Side-chain edits in a minibinder against a DUF2384 domain-containing protein

Target, a DUF2384 domain-containing protein from Actinomycetes: MTNRTALESEQRPGLRAYEDSVRSTLPEVVTKLREILGVRLVAYIGNVKSTQPVATWASGQRSPGEVDADRLRLAFQIAGLLRERYSATTVQSWFKGMNPALGDIAPARVLRESDPVEVGTDLLAAAKSFAFVG

Starting minibinder, 91 residues: SEEEWEKFIVEGDNPSSVAQGLFVIAKNVARSKKWKEAKSDEERKKILARAVLRVAKILKKFGKLTPENIKAIRAFVKKHGLPSKDIEEVL

The site had two main parts. Binder helix 1 lay against target Arg40, Leu41, Tyr44, Lys96, Ala106, Ala108 and Arg109, a mix of nonpolar surface and positive charge. Helix 2 ran from target Thr89 and Thr90 across Ser93, Trp94 and Phe130 to Val133. Nearby, a target loop presented Met98 and Pro100. All structures and binding effects described here were computed, not measured.

Each mutant was made by editing the running best binder, initially the starting design, and was compared with it.

1. The first edit was tryptophan 5 to glutamine, in helix 1, where the indole had rested against target Tyr44, Lys96, Ala106, Ala108 and Arg109. Predicted affinity fell. Glutamine reached only Arg109, probably because a slim polar side chain could not cover the same broad surface.

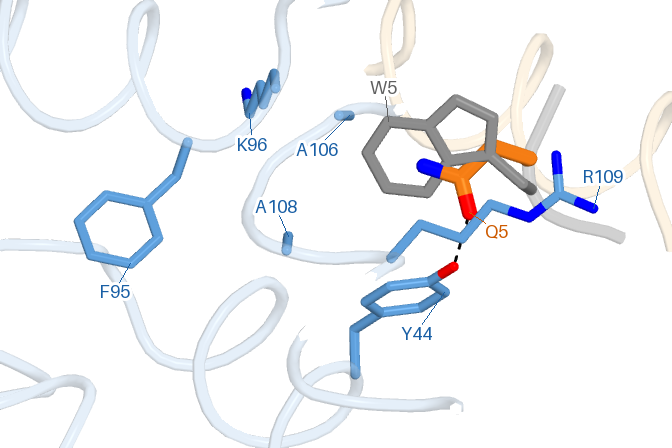
Tryptophan 5 (gray, old) to glutamine (orange, new), with target Tyr44, Phe95, Lys96, Ala106, Ala108 and Arg109 in blue. Dashes in these pictures mark polar contacts in a single prediction; the text follows the consensus of the predictions, so the two can differ.

2. Glutamine 20 to glutamate altered a helix 2 residue that touched target Thr89 and hydrogen-bonded to Thr90. Predicted affinity rose, and this mutant became the running best. Glutamate made the same contacts, so these alone did not explain the gain, although a carboxylate may have accepted the threonine's hydrogen bond more readily.

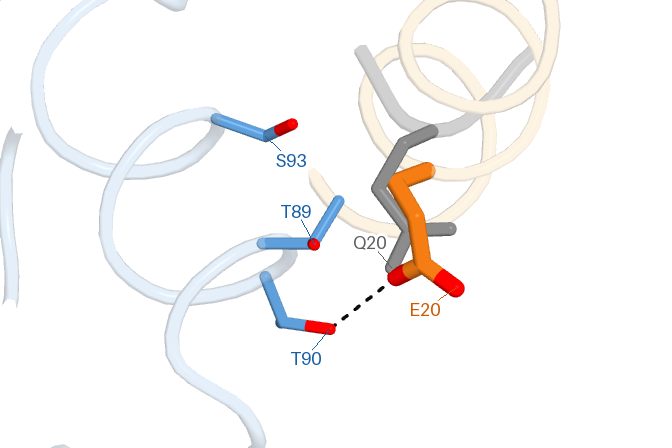
Glutamine 20 to glutamate, with target Thr89, Thr90 and Ser93.

3. Glutamate 2 to valine was paired with lysine 27 to alanine. Glu2, in helix 1, had formed a salt bridge with target Arg109, while Lys27, in helix 2, lay against target Phe130. The pair lowered predicted affinity. Both replacements still touched those partners, but the salt bridge disappeared, and binder Phe23 lost contact with target Tyr86 and Thr90. New polar contacts from binder Ser1 and Glu4 apparently did not compensate. Neither edit could be blamed alone.

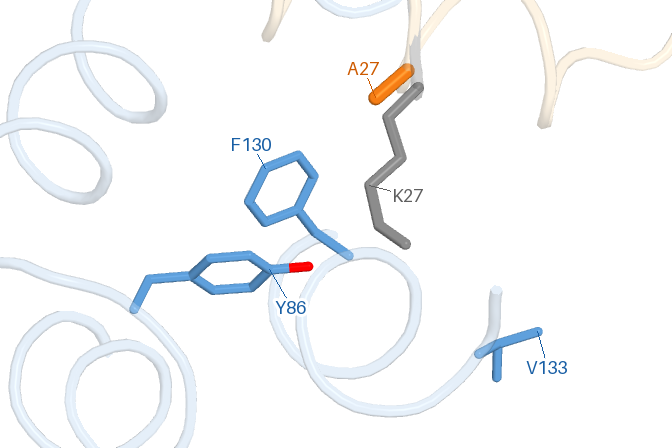
Lysine 27 to alanine, with target Tyr86, Phe130 and Val133.

4. Isoleucine 9 to alanine came with arginine 31 to leucine. Ile9, in helix 1, had leaned on target Lys96; Arg31, in helix 2, had touched target Val133 and hydrogen-bonded to its backbone. Predicted affinity rose sharply, and both edits entered the running best. Ala9 only grazed Lys96, Leu31 settled against target Ser129 and Val133, and binder Asn28 met target Phe130. Better nonpolar packing at 31, less crowding at 9, or both may have helped.

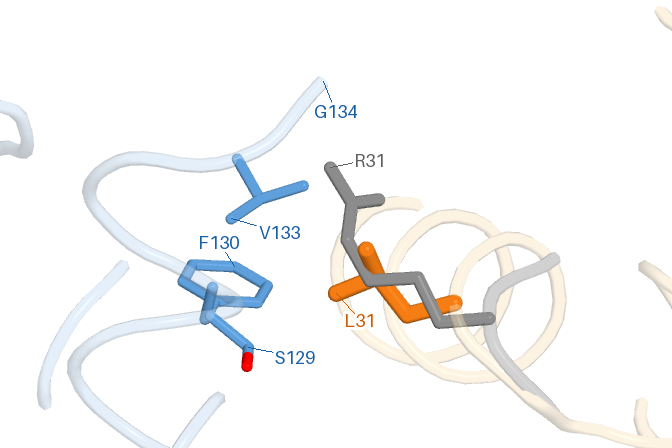
Arginine 31 to leucine, with target Ser129, Phe130, Val133 and Gly134.

5. Tryptophan 5 to lysine replaced the ring that covered the patch around target Tyr44 and Arg109. There was a large fall in predicted affinity. Lysine kept Arg109 and formed a salt bridge with target Glu113, but left the rest of the patch, and binder Glu11 lost its bridge to target Arg40. A new charge pair seemed a poor substitute for aromatic packing.

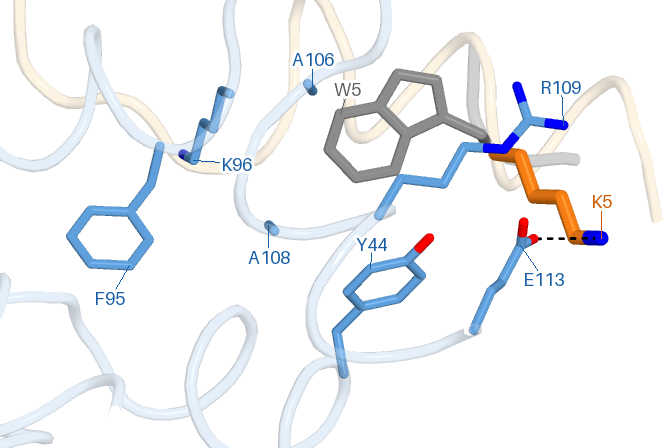
Tryptophan 5 to lysine, with target Tyr44, Phe95, Lys96, Ala106, Ala108, Arg109 and Glu113.

6. In helix 2, isoleucine 25 to threonine changed a residue that just brushed target Met98. Predicted affinity held about level, and the edit was not kept. Threonine made no lasting target contact, suggesting that the original one had contributed little.

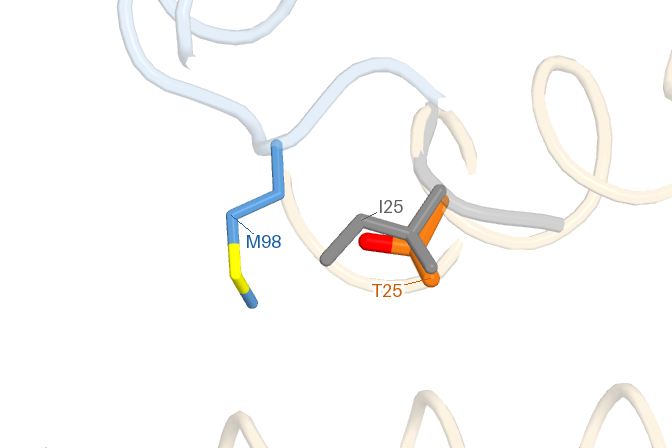
Isoleucine 25 to threonine, with target Met98.

7. Serine 32 to tyrosine enlarged a residue that sat against target Pro100, in the loop after helix 2. Predicted affinity fell steeply. Tyrosine touched target Pro100 and Ala101, while binder Asn28 left target Phe130 for the backbone of Met98. The ring may have disturbed neighboring packing even as it added contact.

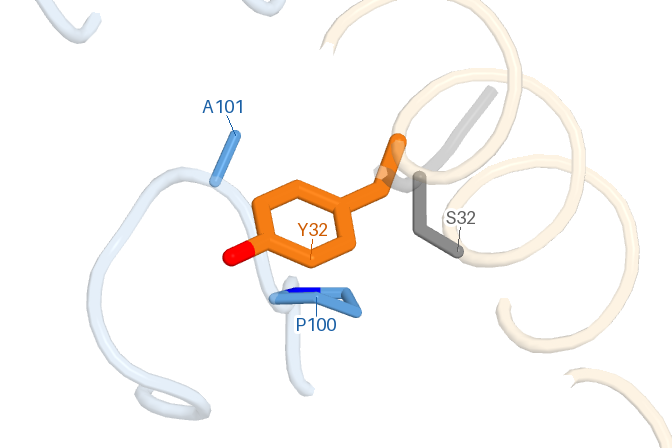
Serine 32 to tyrosine, with target Pro100 and Ala101.

8. This mutant combined alanine 9 to tryptophan with glutamate 11 to asparagine. Ala9 had scarcely reached target Lys96, and Glu11, in the following loop, had formed a salt bridge with target Arg40. Together they greatly lowered predicted affinity. Trp9 lay against Lys96, but Asn11 hardly met Arg40. The lost charge pair and the added bulk were both plausible causes.

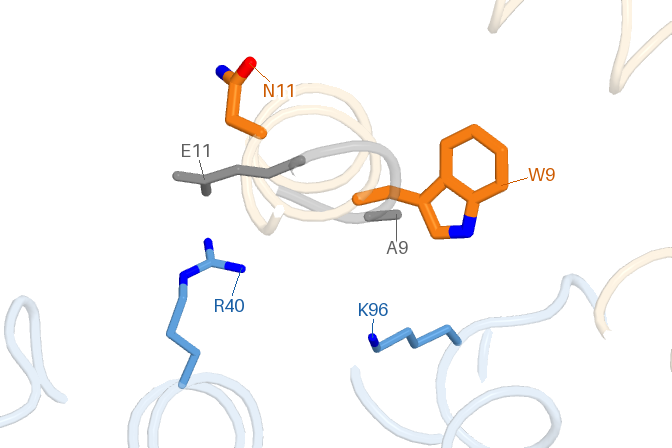
Alanine 9 to tryptophan and glutamate 11 to asparagine, with target Arg40 and Lys96.

9. Serine 32 to methionine put a flexible, nonpolar chain where serine had touched target Pro100. Predicted affinity fell, though less than with tyrosine. Methionine kept the proline contact, and binder Asn28 gained one. The contacts showed no clear defect, but both replacements suggested that this loop position suited a small residue.

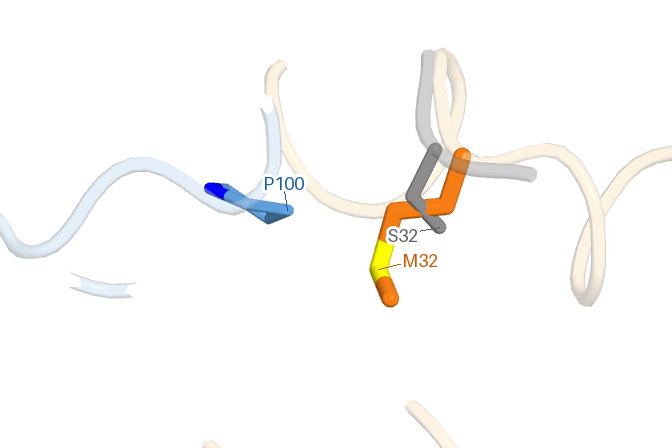
Serine 32 to methionine, with target Pro100.

10. Lysine 27 to tyrosine replaced a side chain that lay on target Phe130 and hydrogen-bonded to its backbone and to target Tyr86. A large drop in predicted affinity followed. The new ring touched target Phe130 and Gly134, trading the old hydrogen bonds for one to the Gly134 backbone. A rigid ring may have fitted poorly here.

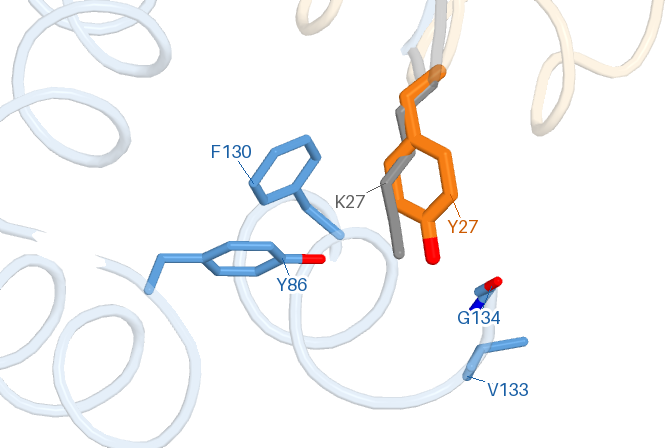
Lysine 27 to tyrosine, with target Tyr86, Phe130, Val133 and Gly134.

11. Valine 24 to leucine accompanied arginine 54 to tyrosine. Val24, in helix 2, had nestled among target Ser93, Trp94 and Phe130, and Arg54, in helix 4, had touched target Met98. Predicted affinity fell heavily. The binder could not be placed reliably, so its new contacts were unknown. Crowding at 24 was possible, but the edit at 54 could also have been responsible.

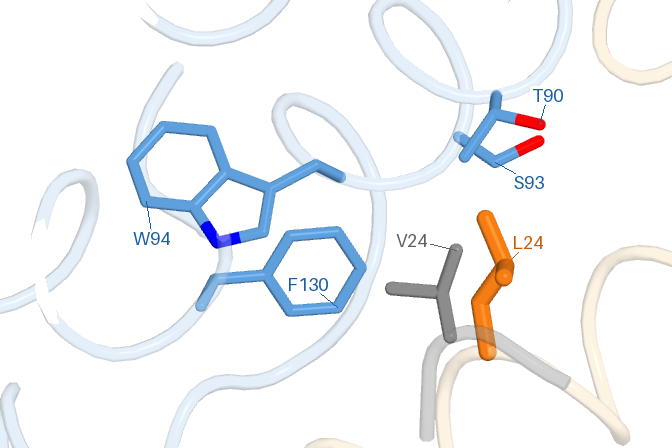
Valine 24 to leucine, with target Thr90, Ser93, Trp94 and Phe130.

12. Lysine 27 to isoleucine removed the amine that bonded to target Tyr86 and the Phe130 backbone. Predicted affinity hardly moved, and the running best kept lysine. Isoleucine still rested on Phe130, suggesting that those hydrogen bonds were dispensable and that tyrosine had suffered more from its size or shape.

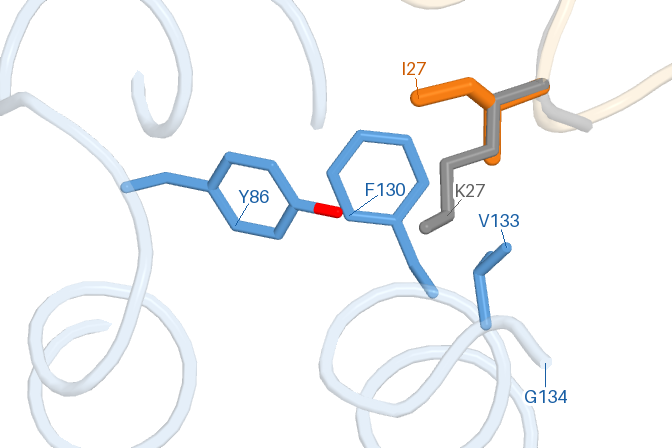
Lysine 27 to isoleucine, with target Tyr86, Phe130, Val133 and Gly134.

13. In helix 1, phenylalanine 8 to alanine shortened a side chain lying against target Arg40, Leu41 and Tyr44. Predicted affinity dropped sharply. Alanine retained only Tyr44, and binder Glu11 lost its salt bridge to Arg40. The ring probably both buried nonpolar surface and helped position that arginine.

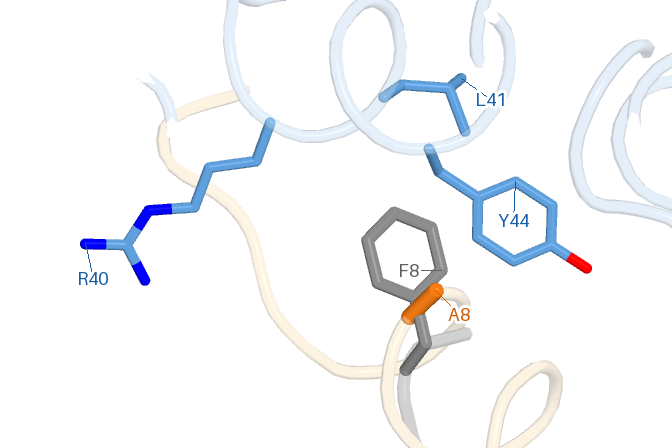
Phenylalanine 8 to alanine, with target Arg40, Leu41 and Tyr44.

14. Valine 29 to alanine trimmed a helix 2 residue in glancing contact with target Pro100. With predicted affinity essentially unchanged, the running best stood. Alanine had no persistent target partner, and binder Asn28 now touched the proline. Position 29 appeared peripheral.

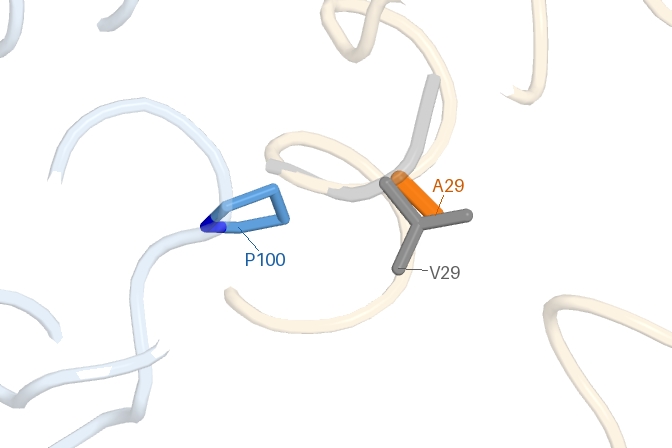
Valine 29 to alanine, with target Pro100.

15. Valine 24 to phenylalanine introduced a ring where valine had met target Ser93, Trp94 and Phe130. Predicted affinity fell a long way, and no dependable bound arrangement emerged. Despite its aromatic lining, the space was probably too tight for another ring.

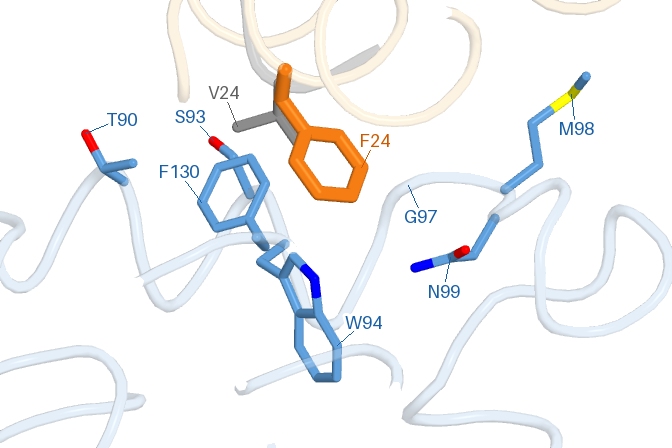
Valine 24 to phenylalanine, with target Thr90, Ser93, Trp94, Gly97, Met98, Asn99 and Phe130.

16. Lysine 71 to glutamate reversed a charge in helix 5, at a position without regular target contact. Predicted affinity stayed about the same, and the edit was set aside. Glutamate also stayed clear of the target, presumably too distant for its charge to matter.

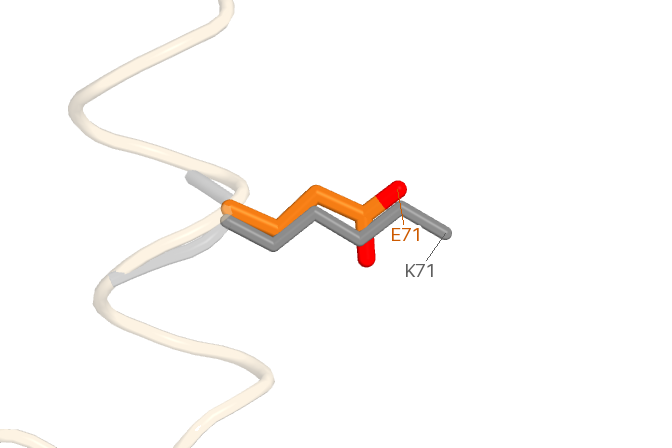
Lysine 71 to glutamate, with no target residue near enough to draw.

17. Glutamate 2 to aspartate was made with valine 24 to glutamate. In the running best, Glu2 touched target Arg109, and Val24 touched target Ser93, Trp94 and Phe130. The fall in predicted affinity was large. Asp2 formed a salt bridge with Arg109, and Glu24 kept valine's neighbors. Burying a charge against aromatic rings seemed the likelier cost, though the edits were not separated.

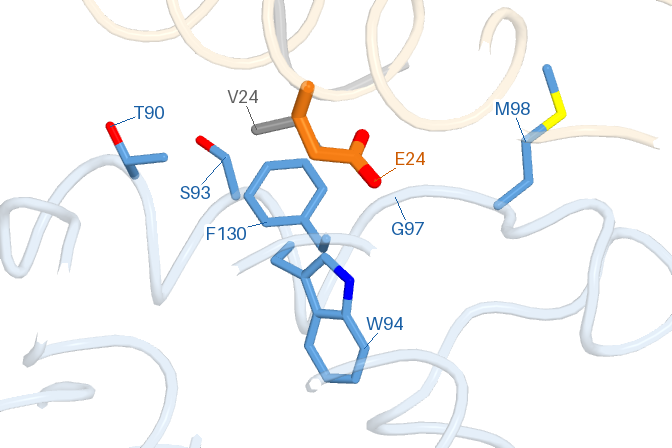
Valine 24 to glutamate, with target Thr90, Ser93, Trp94, Gly97, Met98 and Phe130.

18. Leucine 31 to tyrosine changed the helix 2 residue resting on target Ser129 and Val133. This lowered predicted affinity. Tyrosine touched Val133 and hydrogen-bonded to its backbone but missed Ser129, much as arginine had. Compact nonpolar packing may have mattered more here than that hydrogen bond.

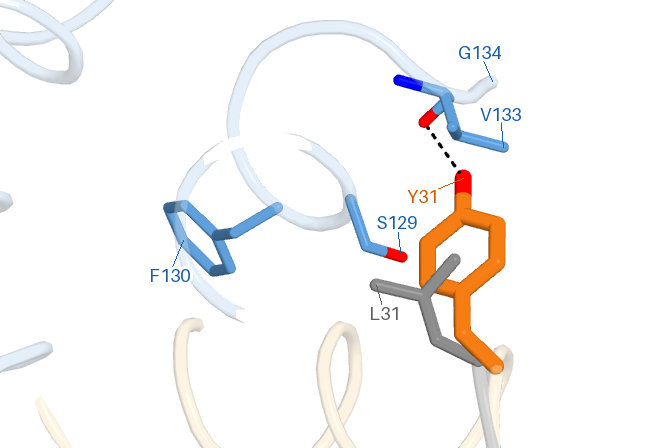
Leucine 31 to tyrosine, with target Ser129, Phe130, Val133 and Gly134.

19. Alanine 51 to tyrosine lengthened a helix 4 residue that had no stable target contact. Predicted affinity rose, making this mutant the running best. Tyrosine lay against target Met98, Pro100 and Asp104 and hydrogen-bonded to the aspartate, while binder Ala9 gained a backbone hydrogen bond to target Lys96. The ring probably extended the interface over the loop's nonpolar surface, with a partner available for its hydroxyl.

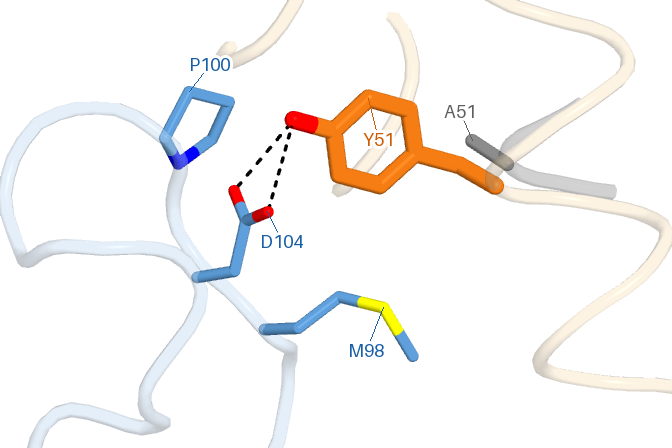
Alanine 51 to tyrosine, with target Met98, Pro100 and Asp104.

The best design overall carried isoleucine 9 to alanine, glutamine 20 to glutamate, arginine 31 to leucine and alanine 51 to tyrosine. Its predicted affinity was far above that of the start, and its interface was modelled with confidence.

Final sequence: SEEEWEKFAVEGDNPSSVAEGLFVIAKNVALSKKWKEAKSDEERKKILARYVLRVAKILKKFGKLTPENIKAIRAFVKKHGLPSKDIEEVL

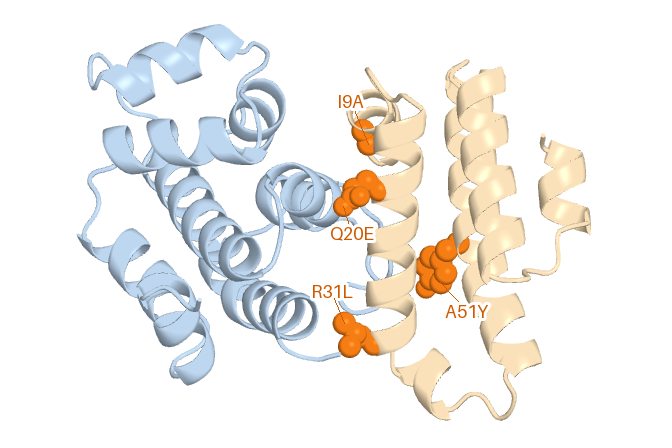
The final complex, with the target pale blue, the binder pale orange and the side chains that differ from the start as orange spheres.

The predictions favored a binder with large aromatics on helix 1: Trp5 over the patch around target Tyr44 and Arg109, and Phe8 against target Arg40, Leu41 and Tyr44. On helix 2 they favored Glu20 beside target Thr90 and the small, nonpolar Val24 against target Trp94 and Phe130. Binder Leu31 suited target Ser129 and Val133, while Tyr51 on helix 4 suited the target loop from Met98 to Asp104. Support for a small residue at binder position 9 and an acid at 11 came only from paired edits.

The predictions disfavored removing the binder's rings at 5 or 8, enlarging Ser32, and placing phenylalanine at 24 or tyrosine at 27 or 31; a charge at 24 was probably costly too. Position 27 accepted lysine or isoleucine, and the edits at 25, 29 and 71 mattered little. Added bulk was favored where it reached new target surface from helix 4, and generally disfavored where a side chain already touched the target.